# Designing a minibinder for an anti-sigma factor antagonist

The target is an anti-sigma factor antagonist from Actinomycetota.

Target sequence: MNSSRYVNAEIDIPPHDPPSGAIVCRLEGELVAASAAQTREAMTSLLSEDQVVLDLSGTWFIDSAGLGALIGGVRRIREHGGRVVVSSCRPGVERLLRMVGFDRVVPVVHNLDQARAVLDATPLRSIRIDAGGGSATPRGR

Starting minibinder: MSIAELKEALKLAALRILIDDLAPELDSESLDFFEELHEVFEETDDKEEIIEAAKEFAEKMEKKKEEKKQ

Computed backbone of the complex, before any changes:
């Protein structure tokens, strides 16, 4: 079994009450061809989630292959009804994402507070968790 | 520009085409075309073959764009 030296994914509960069940997935390392399988696997674990924050604060490098894996994962999450926001990019990573137009696919924001605000649509929306999740169709939309 | 730099530039351009023309409808077939491009780039450093593969990718994406028109 190969070492996972390029990307580690951590899924965290937000430090405050979750905005409608959002999950934070932090991708650490380099997003490149060698780590694409780990990136894809981490994002596959999020397919049942209504709201996903991809925290790239630990991503110090990304190339075209890593970006392709990221796009593919975003597509699959959205196909299952989820929303994705990218958060906390380092300047070089953010520049690449914007250069290819990735910010037209998903919001790219500066920190987790902004990600929470974007996902809530209204900052004071209900804190009730959508307990109907887990179906094969998008949640109660 | 080195061959490696050319490959990266063409793959980034391919991703821009994919995003600009088909977002949010990034279906698995479009990503398969991108993976095919990547595989060709891994098998050759011949500039003419690299450019031809990039042209084939662009043609496939143009065909998909025409299919999406109504």
């Amino acid at each position: 079994m190969n070492s996972s030296r390029y990307v580690n994914a951590e899924i965290d509960i937000p430090p405050h009450d979750p905005p409608s069940g959002a999950i934070v997935c932090r991708l650490e390392g380099e997003l490149v061809a060698a780590s694409a399988a780990q990136t894809r696997e981490a994002m596959t674990s999020l397919l049942s989630e209504d709201q996903v924050v991809l925290d790239l604060s630990g991503t110090w490098f990304i190339d075209s292959a890593g970006l392709g894996a990221l796009i593919g994962g975003v597509r699959r999450i959205r196909e299952h009804g989820g929303r994705v926001v990218v958060s906390s990019c380092r300047p070089g990573v953010e520049r690449l994402l914007r250069m290819v137009g990735f910010d037209r696919v998903v919001p790219v924001v500066h920190n987790l507070d902004q990600a929470r605000a974007v996902l809530d649509a209204t900052p004071l929306r209900s804190i009730r968790i959508d307990a109907g999740g887990g179906s094969a169709t998008p949640r109660g939309r | 520009m080195s061959i490696a730099e050319l490959k990266e530039a063409l793959k980034l351009a391919a991703l821009r085409i994919l995003i600009d023309d088909l977002a949010p409808e990034l279906d698995s077939e479009s990503l398969d075309f991108f993976e095919e491009l990547h595989e060709v780039f891994e098998e050759t450093d011949d500039k003419e073959e690299i450019i031809e593969a990039a042209k084939e990718f662009a043609e496939k994406m143009e065909k998909k764009k025409e299919e999406k028109k109504q």

All structures and binding effects described here are predicted by computation, and none has been measured in a laboratory.

1. The P24A mutation compromises predicted affinity for the target. P24 sits in the loop between the binder's first two helices and only grazes the target's R78, yet with alanine there the complex can no longer be modelled with confidence. So light a contact hardly explains the loss. Proline restricts the backbone, so it may help by holding the loop in shape.

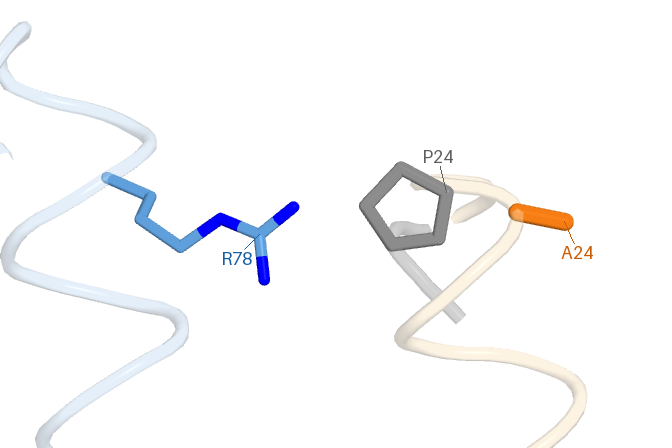
P24A beside the target's R78, with the old side chain in gray, the new one in orange and target residues in blue. Only one of the repeated predictions is pictured each time, with dashes for its possible hydrogen bonds; only those that persist from model to model count as bonds in the text.

2. When I19N and D20Q are introduced into the incumbent, still the starting design, predicted binding declines sharply. On binder helix 1, I19 rests against the target's I71, V100, G101, F102 and V105, while D20 forms a salt bridge with its R104. The variant has no reliable placement. Putting a polar amide on a greasy patch and removing a paired charge could each be costly.

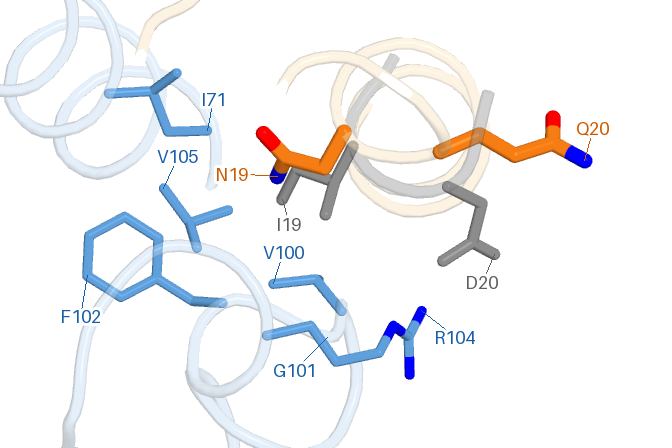
I19N and D20Q, overlaid on the earlier design's pose, with the target's I71, V100, F102, R104 and V105.

3. The I19H, L26M, L31F variant's predicted binding falls far short of the incumbent's. Along with I19, this replaces the binder's loop residue L26, which lies against the target's I71, R75 and V105, and L31 on helix 2, which meets I71 and R75. No dependable pose emerges. The more polar histidine may suit the I19 patch poorly, but the three effects cannot be separated.

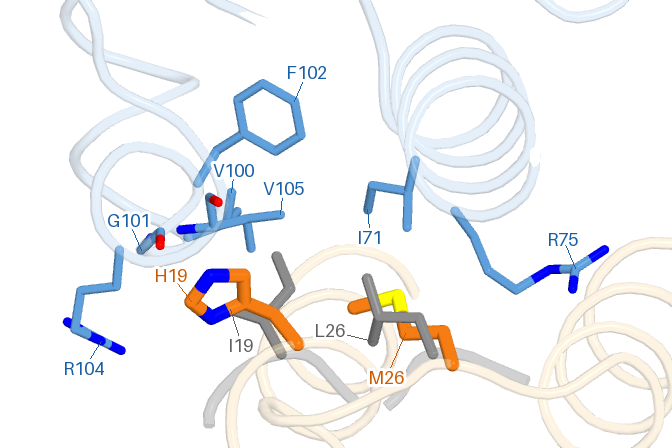
I19H and L26M, overlaid on the earlier design's pose, near the target's I71, R75, V100 and V105.

4. Against the incumbent, I19A with P24A and F34L likely loses on binding, and by a wide margin. The model cannot settle on a complex. P24A is already unfavorable alone, and alanine at binder position 19 would leave much of the hydrophobic patch uncovered. F34, on binder helix 2, only skims the target's S64 and G68, and its share in the loss is unknown.

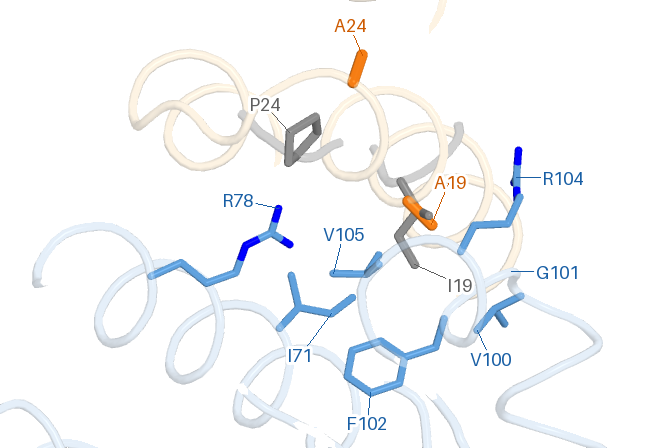
I19A and P24A with the target's I71, R78, V100, F102 and V105.

5. The D27A, L31I and E35L mutations severely compromise predicted affinity, leaving the binder's position uncertain. In the incumbent, the loop's D27 brushes the target's R75, and E35 on helix 2 makes no lasting contact. L31 is the only one firmly engaged. Isoleucine branches closer to the backbone and may fit differently against the target's I71 and R75, though losing an acid near that arginine could also matter.

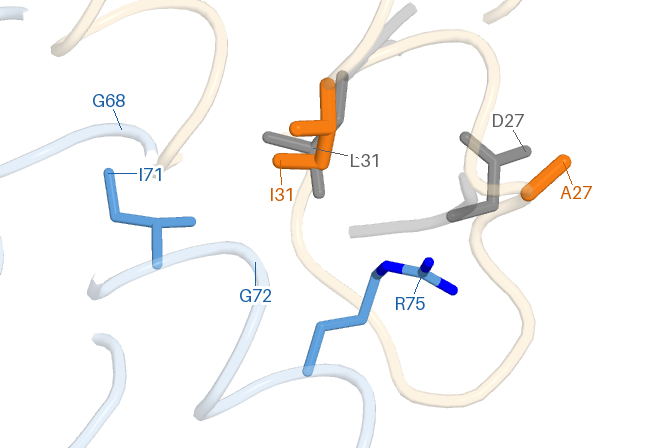
L31I and D27A near the target's G68, I71, G72 and R75.

6. When K11Q and P24E enter the incumbent, modelled binding declines. K11, on binder helix 1, leans on the target's S64, and the variant yields no trustworthy pose to compare. Glutamate at position 24 might seem a natural partner for the target's R78, but no benefit shows. As in variant 1, losing the proline could be enough to explain the result.

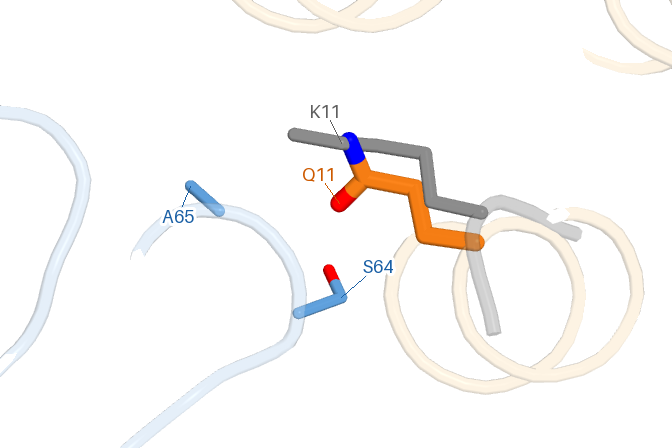
K11Q next to the target's S64 and A65.

7. The L15Y, L26Q variant is predicted to underperform the incumbent by a large margin. L15 extends from binder helix 1 onto the target's S64 and L67, where a tyrosine ring may be too bulky. Glutamine at binder position 26 puts a polar group where leucine meets the target's I71 and V105. Either could be responsible, and without a credible pose both explanations remain inferences.

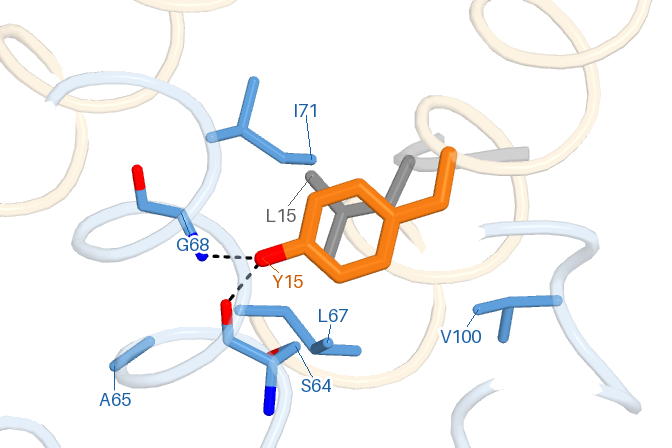
L15Y among the target's S64, A65, L67, G68, I71 and V100.

8. Against the incumbent, L31Y likely wins on binding by a wide margin, and it is carried forward. Tyrosine keeps the leucine's contacts with the target's I71 and R75, extends over G72 and hydrogen-bonds to the backbone of G68. Glycines leave the backbone of a helix exposed, which plausibly suits a flat ring with a polar tip. Elsewhere, the binder's A23 settles against the target's R104, while its L12 loses contact with V100.

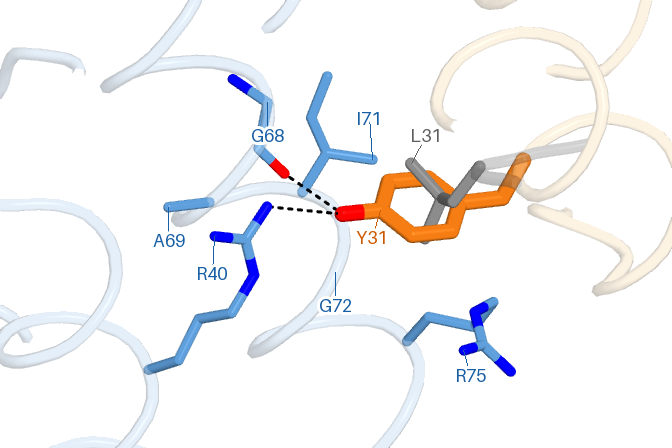
L31Y with the target's R40, G68, A69, I71, G72 and R75.

9. The Y31Q and E35D mutations greatly weaken predicted affinity, and the complex becomes uncertain. Glutamine can form hydrogen bonds, but it has no ring to lay across the target's I71, G72 and R75. Since the binder's E35 has no stable partner on the target, the lost tyrosine is the likelier cause, although aspartate's lower helix propensity could contribute.

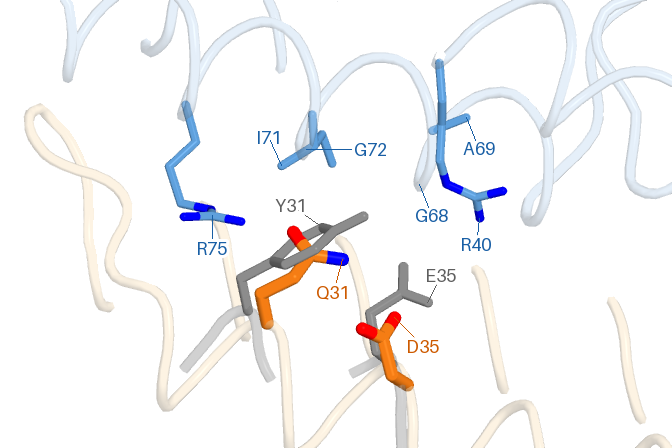
Y31Q and E35D near the target's R40, G68, I71, G72 and R75.

10. When K11R and E35L are introduced, predicted binding improves, and this variant becomes the incumbent. Arginine keeps the lysine's packing on the target's S64, adds a hydrogen bond to it and reaches A65. L35 just grazes the target's R40. Other contacts appear too: the binder's L12 meets the target's M99, and its Y31 and F34 both pack against G68. The gain belongs to the pair, since neither mutation is made alone.

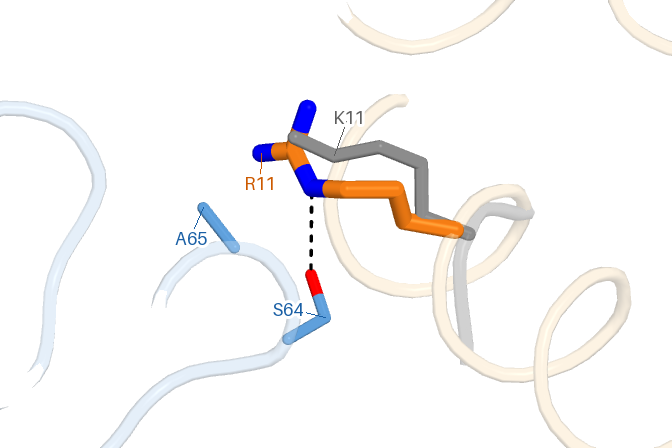
K11R beside the target's S64 and A65.

11. The H38E variant's predicted binding underperforms the incumbent's. H38, on binder helix 2, lightly touches the target's A33 and A65. Glutamate retains only the faint contact with A65, and the binder's Y31 stops packing against the target's G68. Alanines offer a negative charge nothing to pair with, and the substitution may shift how helix 2 sits.

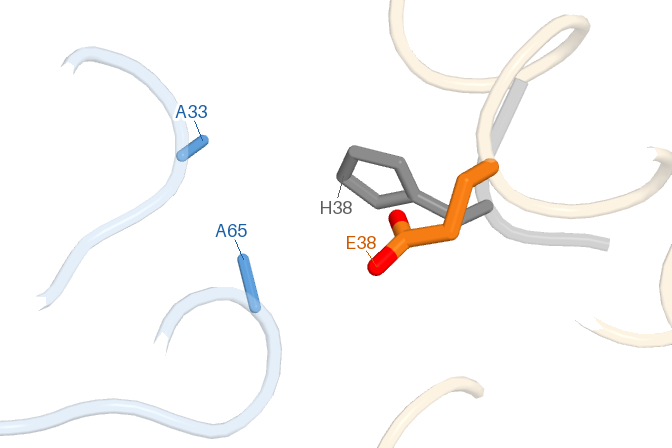
H38E near the target's A33 and A65.

12. Against the incumbent, E8R with L35F likely loses heavily on binding. E8, on binder helix 1, lies close to the target's D63, so reversing its charge looks attractive on paper. But E8 also hydrogen-bonds to both the side chain and backbone of the target's S64, an arrangement arginine is unlikely to reproduce. No convincing pose results, and the larger phenylalanine near the target's R40 may share the blame.

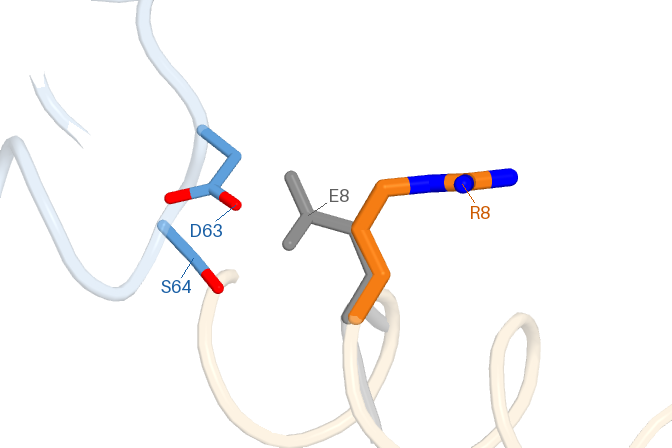
E8R, overlaid on the earlier design's pose, with the target's D63 and S64.

13. The R11G mutation spares predicted affinity, and the incumbent stays. Glycine gives up the hydrogen bond to the target's S64 and the packing on A65, keeping only a slight touch on S64. Meanwhile the binder's H38 comes to rest on both of those residues, which may compensate. Despite its contacts, the arginine appears dispensable, a reason not to credit it alone for variant 10.

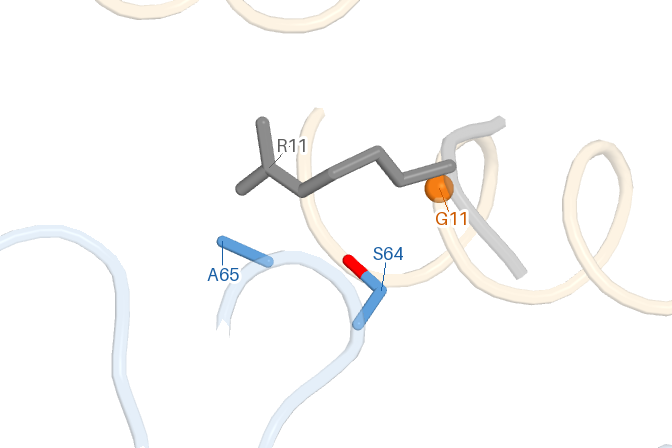
R11G beside the target's S64 and A65.

14. When A23G is introduced into the incumbent, predicted binding holds steady, and the mutation is not kept. In this design the binder's loop residue A23 only brushes the target's R104 and V105, and glycine still brushes V105. The binder's L12 also slips off the target's M99 without evident cost. The alanine's methyl group seems to contribute little here.

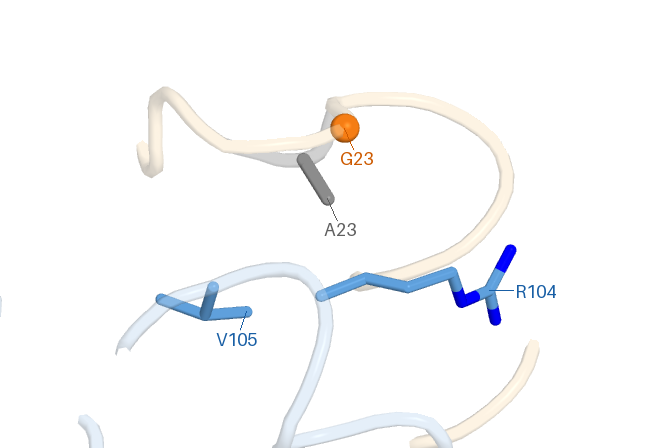
A23G near the target's R104 and V105.

15. The R11K, E25N variant's predicted binding trails the incumbent's badly. Lysine still packs on the target's S64 but loses the hydrogen bond and the contact with A65. In the binder's loop, N25 gives up glutamate's glancing contact with the target's R78. The binder's L12 and F34 also come away from the target's M99 and G68, respectively. Because even glycine is tolerated at position 11, suspicion falls on E25N, perhaps through lost attraction to R78 or an altered loop.

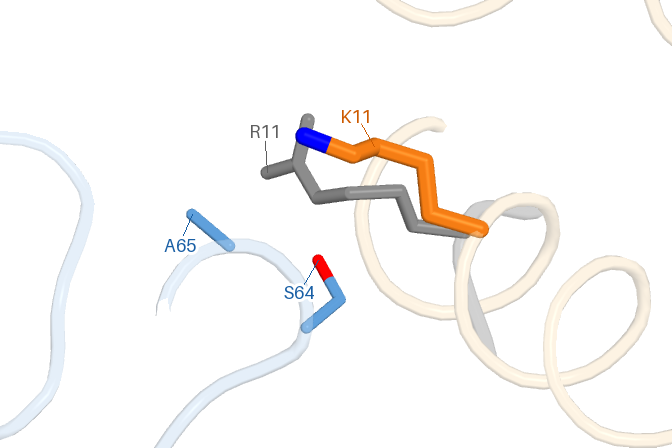
R11K next to the target's S64 and A65.

16. Against the incumbent, I19L with Y31Q likely loses on binding by a large margin, with no reliable complex predicted. Both variants containing Y31Q fare poorly, consistent with the binder needing that ring on the target's helix around G68 and G72. Leucine at binder position 19 preserves hydrophobicity and changes only shape, but this pairing cannot show whether it is acceptable alone.

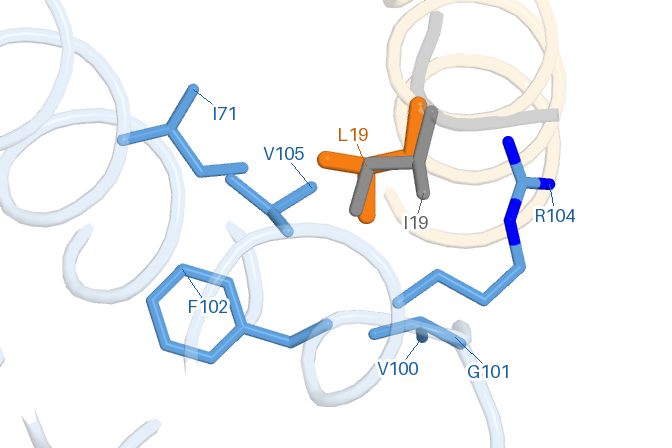
I19L facing the target's I71, V100, G101, F102, R104 and V105.

17. The R11E, L12K and R16A mutations deeply compromise predicted affinity. All lie on binder helix 1, and the variant finds no well-defined pose. L12K puts a charge where leucine packs on the target's S64, L96 and M99, and R16A removes the long side chain resting on its V100. R11E adds an acid near the target's S64, next in sequence to the acidic D63. Any of these could hurt.

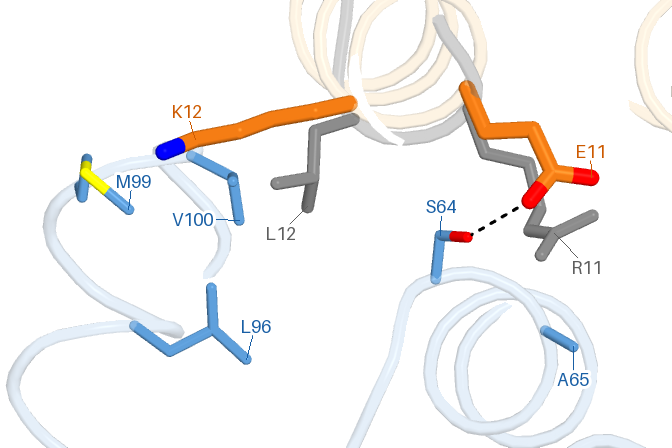
L12K and R11E with the target's S64, A65, L96, M99 and V100.

18. When L18M, L26I and K47P are introduced, predicted binding improves greatly, and all three are kept. On binder helix 1, the longer, flexible M18 packs against the target's I71, which leucine only skimmed. In the loop, I26 keeps the packing on the target's R75 and adds a hydrogen bond to it from its own backbone. The binder's I19 loses contact with the target's F102. P47, in binder helix 3, stays clear of the target like the lysine before it, so any effect is presumably indirect. No single mutation can be credited.

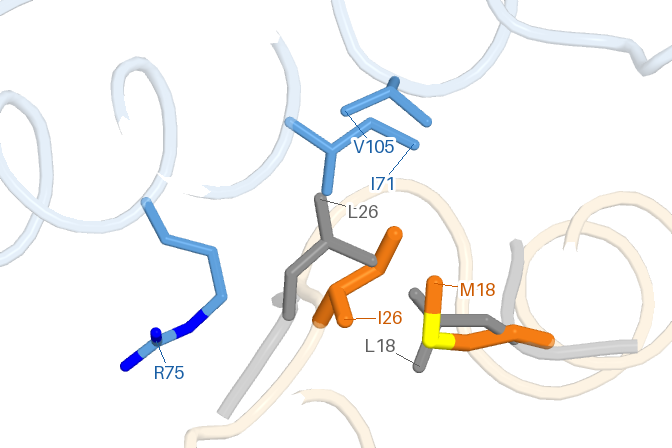
L26I and L18M with the target's I71, R75 and V105.

Variant 18 is the best design overall, with a confidently modelled interface and far better predicted binding than the start. It carries K11R, L18M, L26I, L31Y, E35L and K47P.

Final sequence: MSIAELKEALRLAALRIMIDDLAPEIDSESYDFFLELHEVFEETDDPEEIIEAAKEFAEKMEKKKEEKKQ

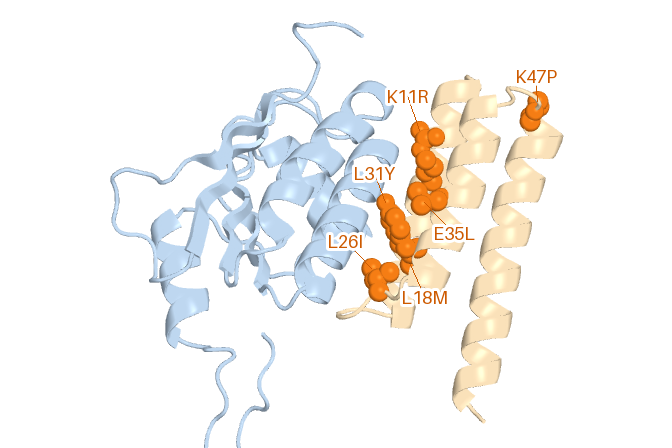
The final complex, with the target in pale blue, the binder in pale orange and side chains that differ from the start as orange spheres.

What does this target want from a binder? The predictions favor a hydrophobic core of contacts with polar anchors at its edges. The clearest preference is tyrosine at binder position 31, covering the target's G68, I71, G72 and R75 and hydrogen-bonding to the G68 backbone. Along binder helix 1, the favored design places nonpolar side chains: L12 on the target's L96 and M99, L15 on L67, M18 on I71, and I19 on V100, G101 and V105. Flanking them, the binder's E8 hydrogen-bonds to the target's S64, and its D20 pairs with R104.

In the binder's loop, the predictions favor keeping P24 and using I26, whose backbones hydrogen-bond to the target's R78 and R75 in the final model. Retaining E25 also looks prudent, while binder positions 11 and 23 each tolerate glycine.

The predictions disfavor alanine at binder position 24 and glutamate at 38. They also argue against polar or charged replacements at 12, 19 and 26, shrinking I19, enlarging L15, giving up the ring at 31, and removing the acids at 8 and 20. Those last warnings are less certain, because each rests on variants with several mutations at once.